Engineer: The target is a cupin type-2 domain-containing protein from Synechococcales. Its site is a largely hydrophobic patch of short helices bordered by loops.

Target sequence: MPDLTSTPPLPSGPLPSVQSPSRPCPSLPDALGPLLQRMAPHQPAQPEASVCLWRPGAEPGEGQLRYANRDAKRGIDFCVEDNPFAAEVLDPRVVRIAPGACNEKHRHAHESLFVVLSGSAEIQIGDQTHRLERGAVAFVPRWVVHQTCNPSEQQPLMLLAITDFGLTSTVLGDYDARTRLRHNGEDVA

Starting minibinder, 65 residues: NKFMESRLDEIEKIIDAGAVQNPWLLRIILYILYQAAKFDGDEKLAKRAERLIERVEKIIAERLQ

Computed backbone of the complex, before any changes:
């Protein structure tokens, strides 16, 4: 009976790469109706495993890059990788911060939950700074200023950032101009 | 902001028509618009969002009775 060997293992190799952004930022003024319709009771189709399961790569560049920024004068060196999901509200992303570097200080409309996947983080939330080790979780409310830094000089920091950007982008539209204060407060508010 | 005004227009039409299926979701959407309007310093837009929040809160209160 070969059936005992037919149970497929979970994918152990590289997960399928995202071919395009998993959630486009809607800019059209009539986007609320379709979102509300999808939230109403209905009979969904069976989702494909490739849009339900994700294993972020161990190394930078193995996932689909959403954006990156490096500015040595400001100590900024990070990248953000997309997820493969067809999610409408949740917007998980992997953030990788180089040894001794930070991402940009900012605030935005979406709330954020950070999980340290590997390495250690120092995260500013409002006017307080916290040290987080692997497995720790931080929550940042909407519009609270925050910045994450990697205190290690040797090891990369890898975070899972989970936000509701799908909801805030649908609601607010032209999002970038109103959503971020970047370092030193000179960015468009 | 014309984009945020359009969103408030959509929500107001839903409320006016008595077609609110999920007032808890509309409340969240309105809070997001309110916070963005306050961030922009757009007091008129913020007050509009606040009035719509009050209408949605009444709907929620009625459903909890």
């Amino acid at each position: 009976m070969p059936d005992l060997t037919s149970t497929p293992p979970l994918p152990s190799g590289p997960l399928p790469s995202v071919q395009s952004p998993s959630r486009p930022c809607p800019s059209l003024p009539d986007a609320l109706g379709p979102l509300l319709q999808r939230m109403a009771p209905h009979q969904p189709a069976q989702p494909e495993a490739s849009v339900c399961l994700w294993r972020p790569g161990a190394e930078p560049g193995e996932g689909q890059l959403r954006y990156a920024n490096r500015d040595a004068k400001r100590g900024i060196d990070f990248c953000v990788e997309d997820n493969p999901f067809a999610a409408e509200v949740l917007d998980p992303r992997v953030v990788r911060i180089a040894p001794g570097a930070c991402n940009e200080k900012h605030r935005h409309a979406h709330e954020s939950l950070f999980v340290v996947l590997s390495g250690s983080a120092e995260i500013q939330i409002g006017d307080q700074t916290h040290r987080l080790e692997r497995g720790a979780v931080a929550f940042v409310p909407r519009w609270v200023v925050h910045q994450t830094c990697n205190p290690s000089e040797q090891q990369p920091l890898m975070l899972l950032a989970i936000t509701d950007f799908g909801l805030t982008s649908t609601v607010l539209g032209d999002y970038d101009a109103r959503t971020r204060l970047r370092h030193n407060g000179e960015d468009v508010a | 902001n014309k984009f945020m005004e359009s969103r408030l227009d959509e929500i107001e039409k839903i409320i006016d028509a008595g077609a609110v299926q999920n007032p808890w979701l509309l409340r969240i959407i309105l809070y997001i618009l309110y916070q963005a309007a306050k961030f922009d310093g757009d007091e008129k837009l913020a007050k509009r969002a606040e009035r719509l929040i009050e209408r949605v809160e009444k709907i929620i209160a009625e459903r909890l009775q």

Analyst: All structures and outcomes here come from comparing computer predictions, with nothing measured. At the start, the binder's first helix meets target Leu32, Thr170 and Val171, while its second spans from target Leu36 and Met39 across Val171 and Leu172 to Trp143. Each mutant is compared with the reference, the best design so far.

Engineer: What does F3L do, in the binder's opening loop?

Analyst: Predicted affinity increases, and this mutant becomes the reference. Phe3 rests against target Leu172 and Gly173. In a shifted pose, leucine keeps Leu172 and reaches target Leu28, so it may fit better between those aliphatic side chains.

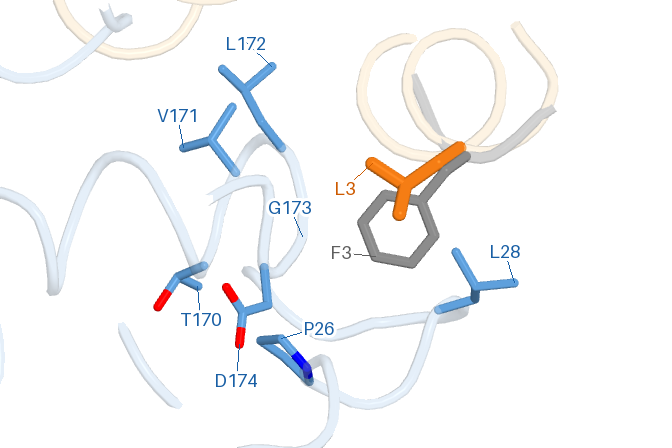
F3L near target Leu28, Leu172 and Gly173, with the old side chain gray, the new one orange and target residues blue. In every panel, a dashed line is a polar contact in that particular model; the text counts only contacts that most of the models share.

Engineer: And E10M, in the first helix?

Analyst: Computed binding goes down sharply, leaving no reliable pose. Binder Glu10 sits near the like charge of target Asp30, but also touches target Leu32 and hydrogen-bonds to its backbone. Losing that bond probably costs more than relieving the repulsion gains.

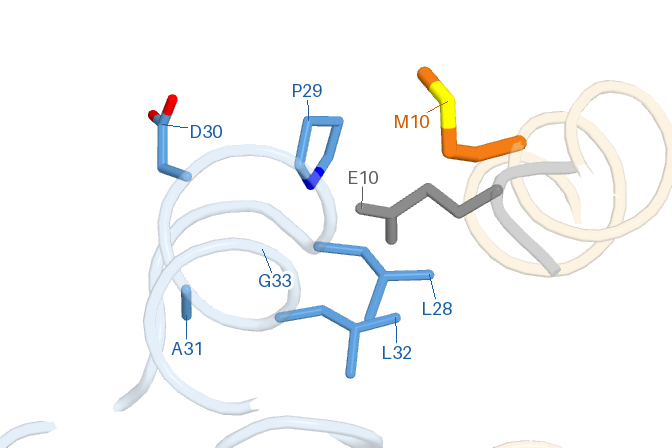
E10M beside target Asp30 and Leu32.

Engineer: How about R7T, E10V, L26A and Q35R together?

Analyst: That mutant scores far below the reference and cannot be placed confidently. Binder Arg7 normally hydrogen-bonds to the backbone of target Leu28, Thr170 and Val171, a span threonine is unlikely to cover. Valine cannot supply Glu10's bond either. The other replacements alter residues touching target Leu36 and Trp143, so the cause is not isolated.

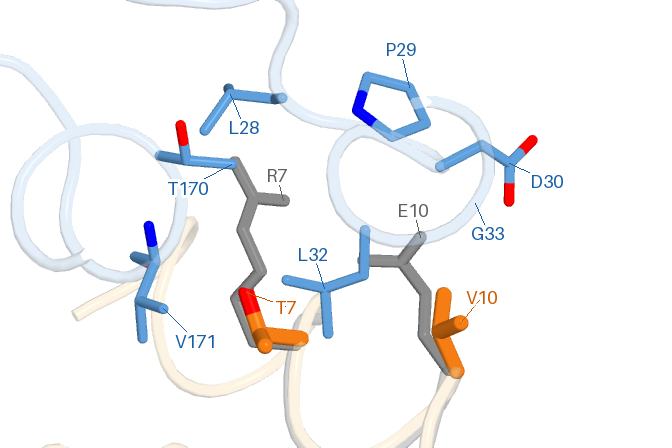
R7T and E10V overlaid on the reference pose, near target Leu32, Thr170 and Val171.

Engineer: What happens with L3F, A19D, Q21I and L64E?

Analyst: Predicted affinity decreases greatly, and the pose becomes uncertain. Restoring binder Phe3 undoes the earlier replacement, but the starting design docks with it. Binder Gln21 only grazes target Ala40, and positions 19 and 64 have no lasting contact, so the contacts don't explain a loss this large.

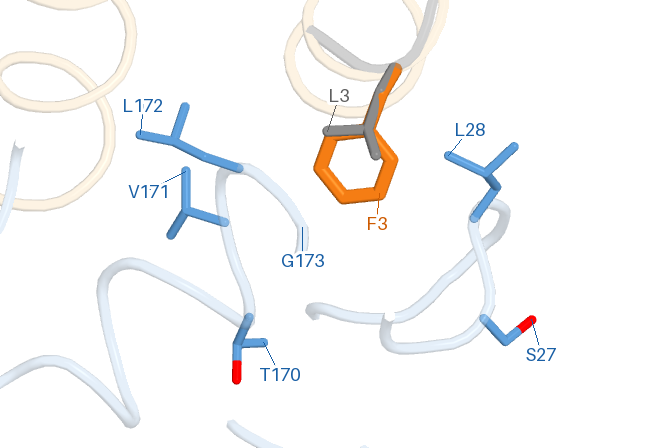
L3F overlaid on the reference pose, near target Leu28 and Leu172.

Engineer: And M4F, L25M, L26M and A36E?

Analyst: Computed binding goes far down, with no dependable docking. In the reference, binder Met4 and Ala36 touch target Leu172, while binder Leu25 covers target Leu36 and Met39. A glutamate pressed against Leu172 is a plausible problem, though any of the replacements could contribute.

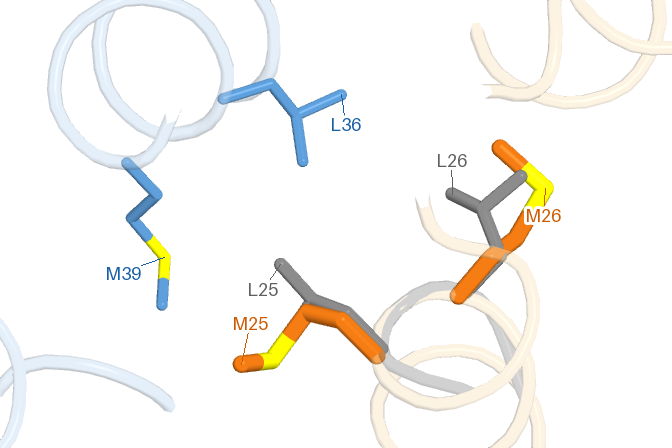
L25M and L26M overlaid on the reference pose, beside target Leu36 and Met39.

Engineer: What about E10K with I29L?

Analyst: The pair scores far below the reference, without a trustworthy pose. Lysine might seem suited to target Asp30, but like methionine it lacks the carboxylate that bonds to the target backbone. Replacing binder Ile29 could also disturb its fit against target Leu32 and Val171.

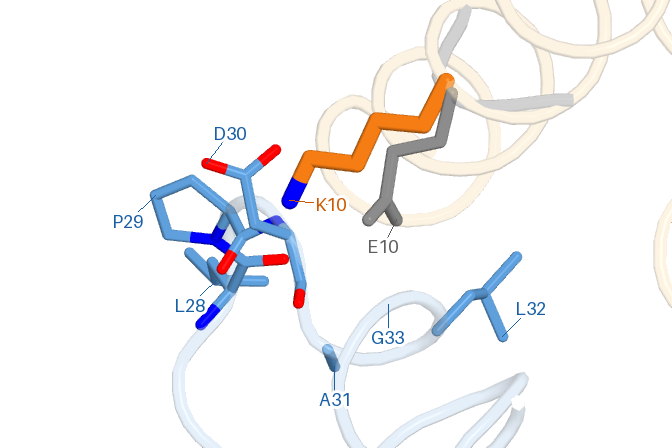
E10K overlaid on the reference pose, near target Asp30 and Leu32.

Engineer: How do L3A, L26H, I32V and F39W fare?

Analyst: Predicted affinity decreases steeply, and placement is unreliable. Binder Ile32 nestles among target Arg142, Leu167, Thr168, Val171 and Leu172, so trimming it and binder Leu3 may leave gaps. Tryptophan also adds bulk where binder Phe39 meets target Arg107 and Trp143. These effects can't be separated.

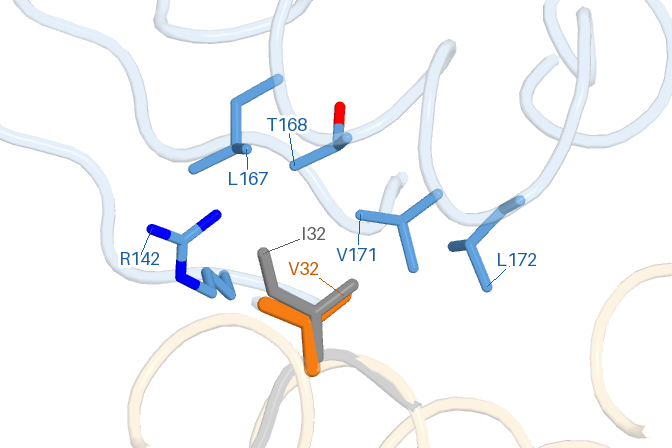
I32V overlaid on the reference pose, among target Leu167, Val171 and Leu172.

Engineer: Take L33M and F39L, both in the second helix.

Analyst: Computed binding goes down. Binder position 33 still touches target Val171, and position 39 keeps target Trp143 but loses Arg107. Binder Ile32 also loses target Thr168, suggesting that the helix sits less snugly.

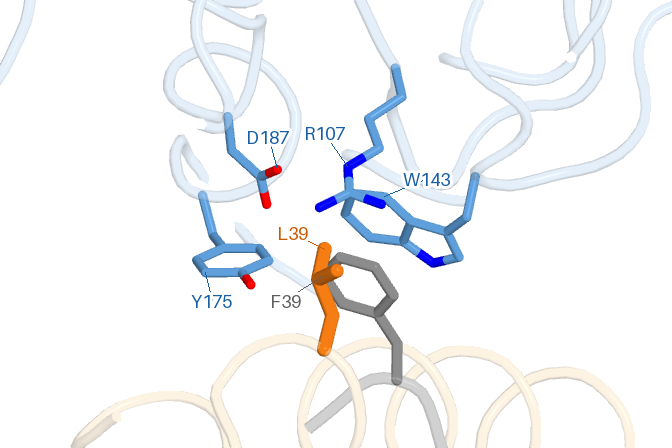
F39L near target Arg107 and Trp143.

Engineer: And I11A with F39V?

Analyst: This mutant scores above the reference, and both replacements carry forward. The pose shifts, with binder Ala11 only brushing target Leu32, where isoleucine sits firmly. Binder Val39 keeps target Trp143 and loses Arg107, just as leucine does, so that Arg107 contact appears dispensable. Smaller side chains may let the binder settle better, but neither earns the credit alone.

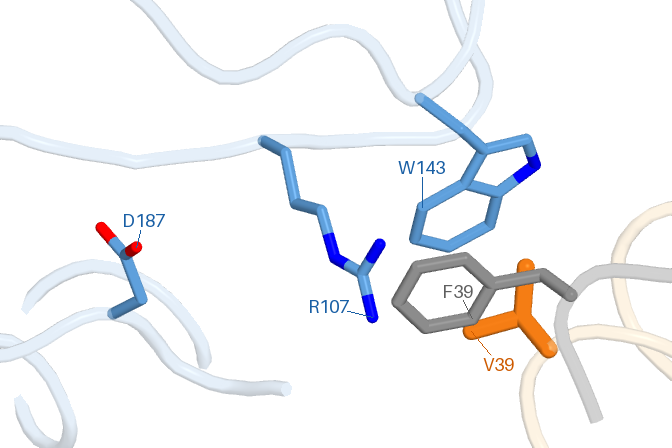
F39V near target Arg107 and Trp143.

Engineer: What comes of R7N and E10A?

Analyst: Predicted affinity decreases. In a shifted pose, binder Asn7 keeps a hydrogen bond to the backbone of target Val171 but lacks arginine's bonds to Pro29 and Thr170. Binder Ala10 gives up glutamate's bonds to the backbone of target Ala31 and Leu32. Both positions seem to benefit from long polar side chains.

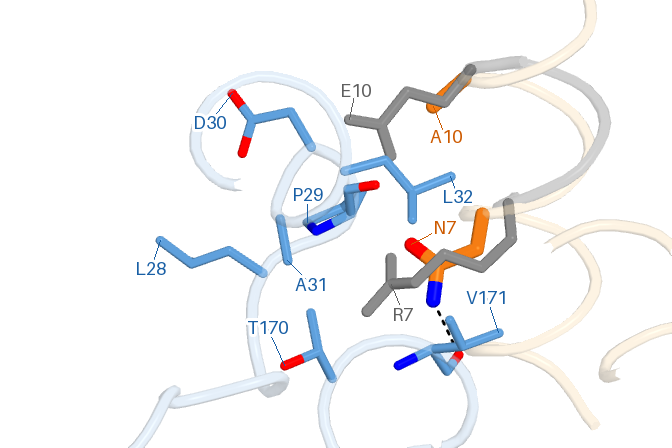
R7N and E10A near target Pro29, Leu32, Thr170 and Val171.

Engineer: How about M4P, K13R, L25V and Y31K?

Analyst: Computed binding goes up, making this the reference. Binder Arg13 forms a salt bridge with target Asp30, where lysine has no stable contact, and binder Val25 retains target Leu36 and Met39. Binder Pro4 loses methionine's contact with target Leu172, and binder position 31 stays off the interface. As the pose shifts, binder Glu10 settles against target Ala31, while binder Arg7 loses its bond to target Val171. The salt bridge is a plausible source of the gain, though not isolated.

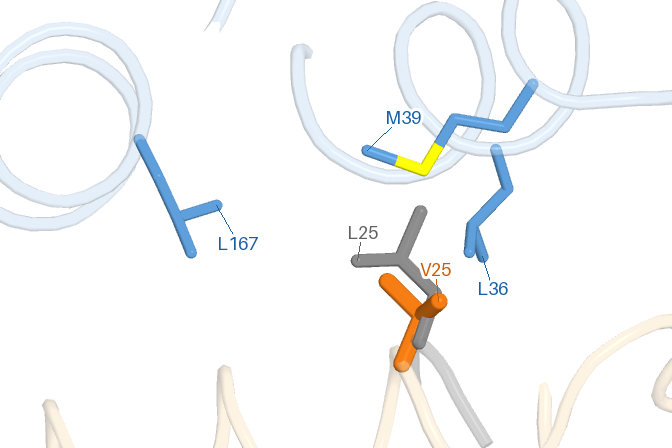
L25V beside target Leu36 and Met39.

Engineer: What do R7A and I14A do, in the first helix?

Analyst: They send computed binding far down. Neither alanine holds a contact, so binder Arg7's backbone bonds vanish, as does the packing of both residues against target Leu32. The pose moves, and binder Leu3 and Ser6 lose contacts too, suggesting that this helix positions the neighboring loop.

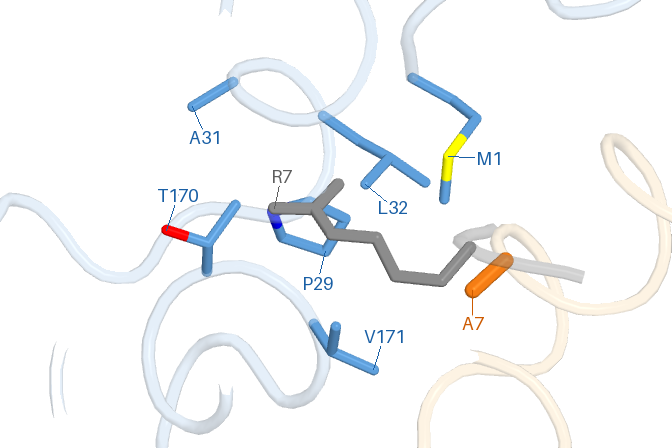
R7A near target Pro29, Leu32, Thr170 and Val171.

Engineer: And K2W, S6G, R7L and I32V?

Analyst: That combination scores far below the reference, and no convincing pose emerges. Leucine cannot make binder Arg7's hydrogen bonds, and valine shortens the well-surrounded binder Ile32. Glycine may also loosen the helix where binder Ser6 touches target Leu28. Each one's share is unknown.

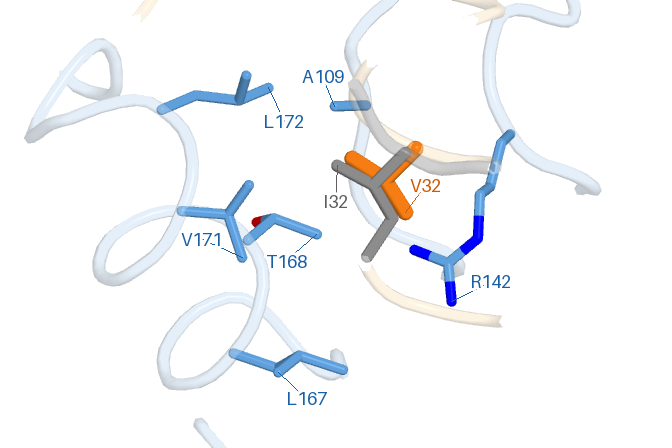
I32V overlaid on the reference pose, near target Arg142, Leu167 and Val171.

Engineer: What about I32D with A36E?

Analyst: Predicted affinity decreases drastically, with no reliable placement. Both original binder residues touch target Leu172, and Ile32 also meets target Leu167 and Val171. Burying carboxylates there probably costs too much lost hydration, even with target Arg142 nearby.

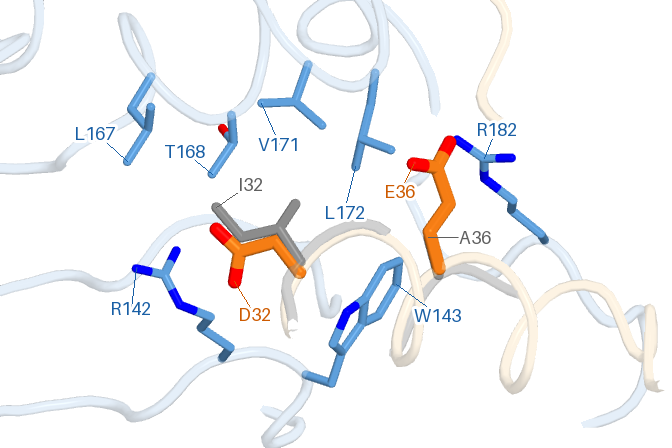
I32D and A36E overlaid on the reference pose, near target Arg142, Val171 and Leu172.

Engineer: And L3I with L26M?

Analyst: Predicted affinity increases, and both are kept. Binder position 3 trades target Leu28 and Leu172 for Tyr175. Binder Pro4 takes over from Ser6 against target Leu28, and binder Asn1 gains a hydrogen bond to the backbone of target Asp174. Binder Met26 adds only a glancing touch on target Leu36, so the rearranged loop seems the likelier contributor.

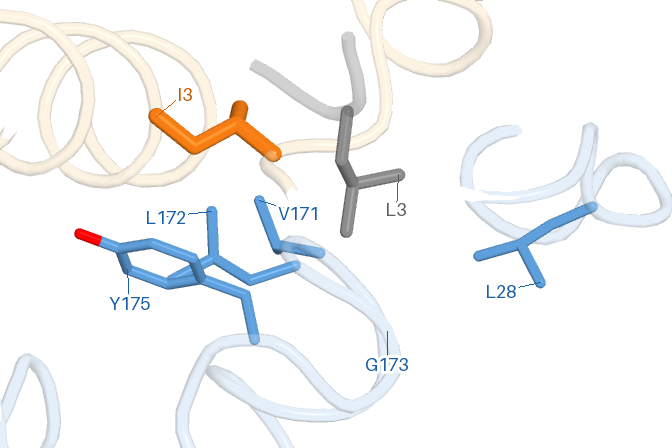
L3I near target Leu28, Leu172 and Tyr175.

Engineer: Which design is best overall?

Analyst: That last mutant, which scores far above the start and has a confidently predicted interface. It carries F3I, M4P, I11A, K13R, L25V, L26M, Y31K and F39V.

Final sequence: NKIPESRLDEAERIIDAGAVQNPWVMRIILKILYQAAKVDGDEKLAKRAERLIERVEKIIAERLQ

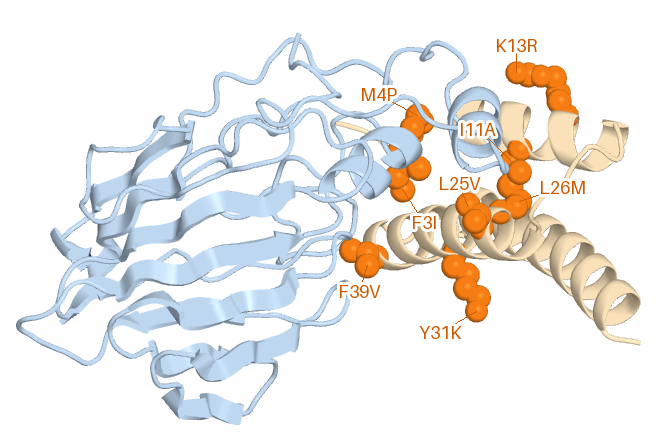
The final complex, with the target pale blue, the binder pale orange and side chains that differ from the start as orange spheres.

Engineer: So what does this target want from a binder?

Analyst: The predictions favor an aliphatic face on the second helix. Binder Ile29, Ile32, Leu33 and Ala36 cover the patch around target Val171 and Leu172, flanked by binder Val25 and Val39. On the first helix, they favor Arg7 and Glu10 for hydrogen bonds to the target backbone, with Ile14 against target Leu32 and Arg13 paired with target Asp30. At binder position 3, a branched aliphatic side chain is preferred to phenylalanine.

They argue against removing the polar groups at binder positions 7 and 10, shrinking Ile32, or placing acids at positions 32 and 36. Of those warnings, only the one for Glu10 is backed by a single replacement; the others are inferred from combinations.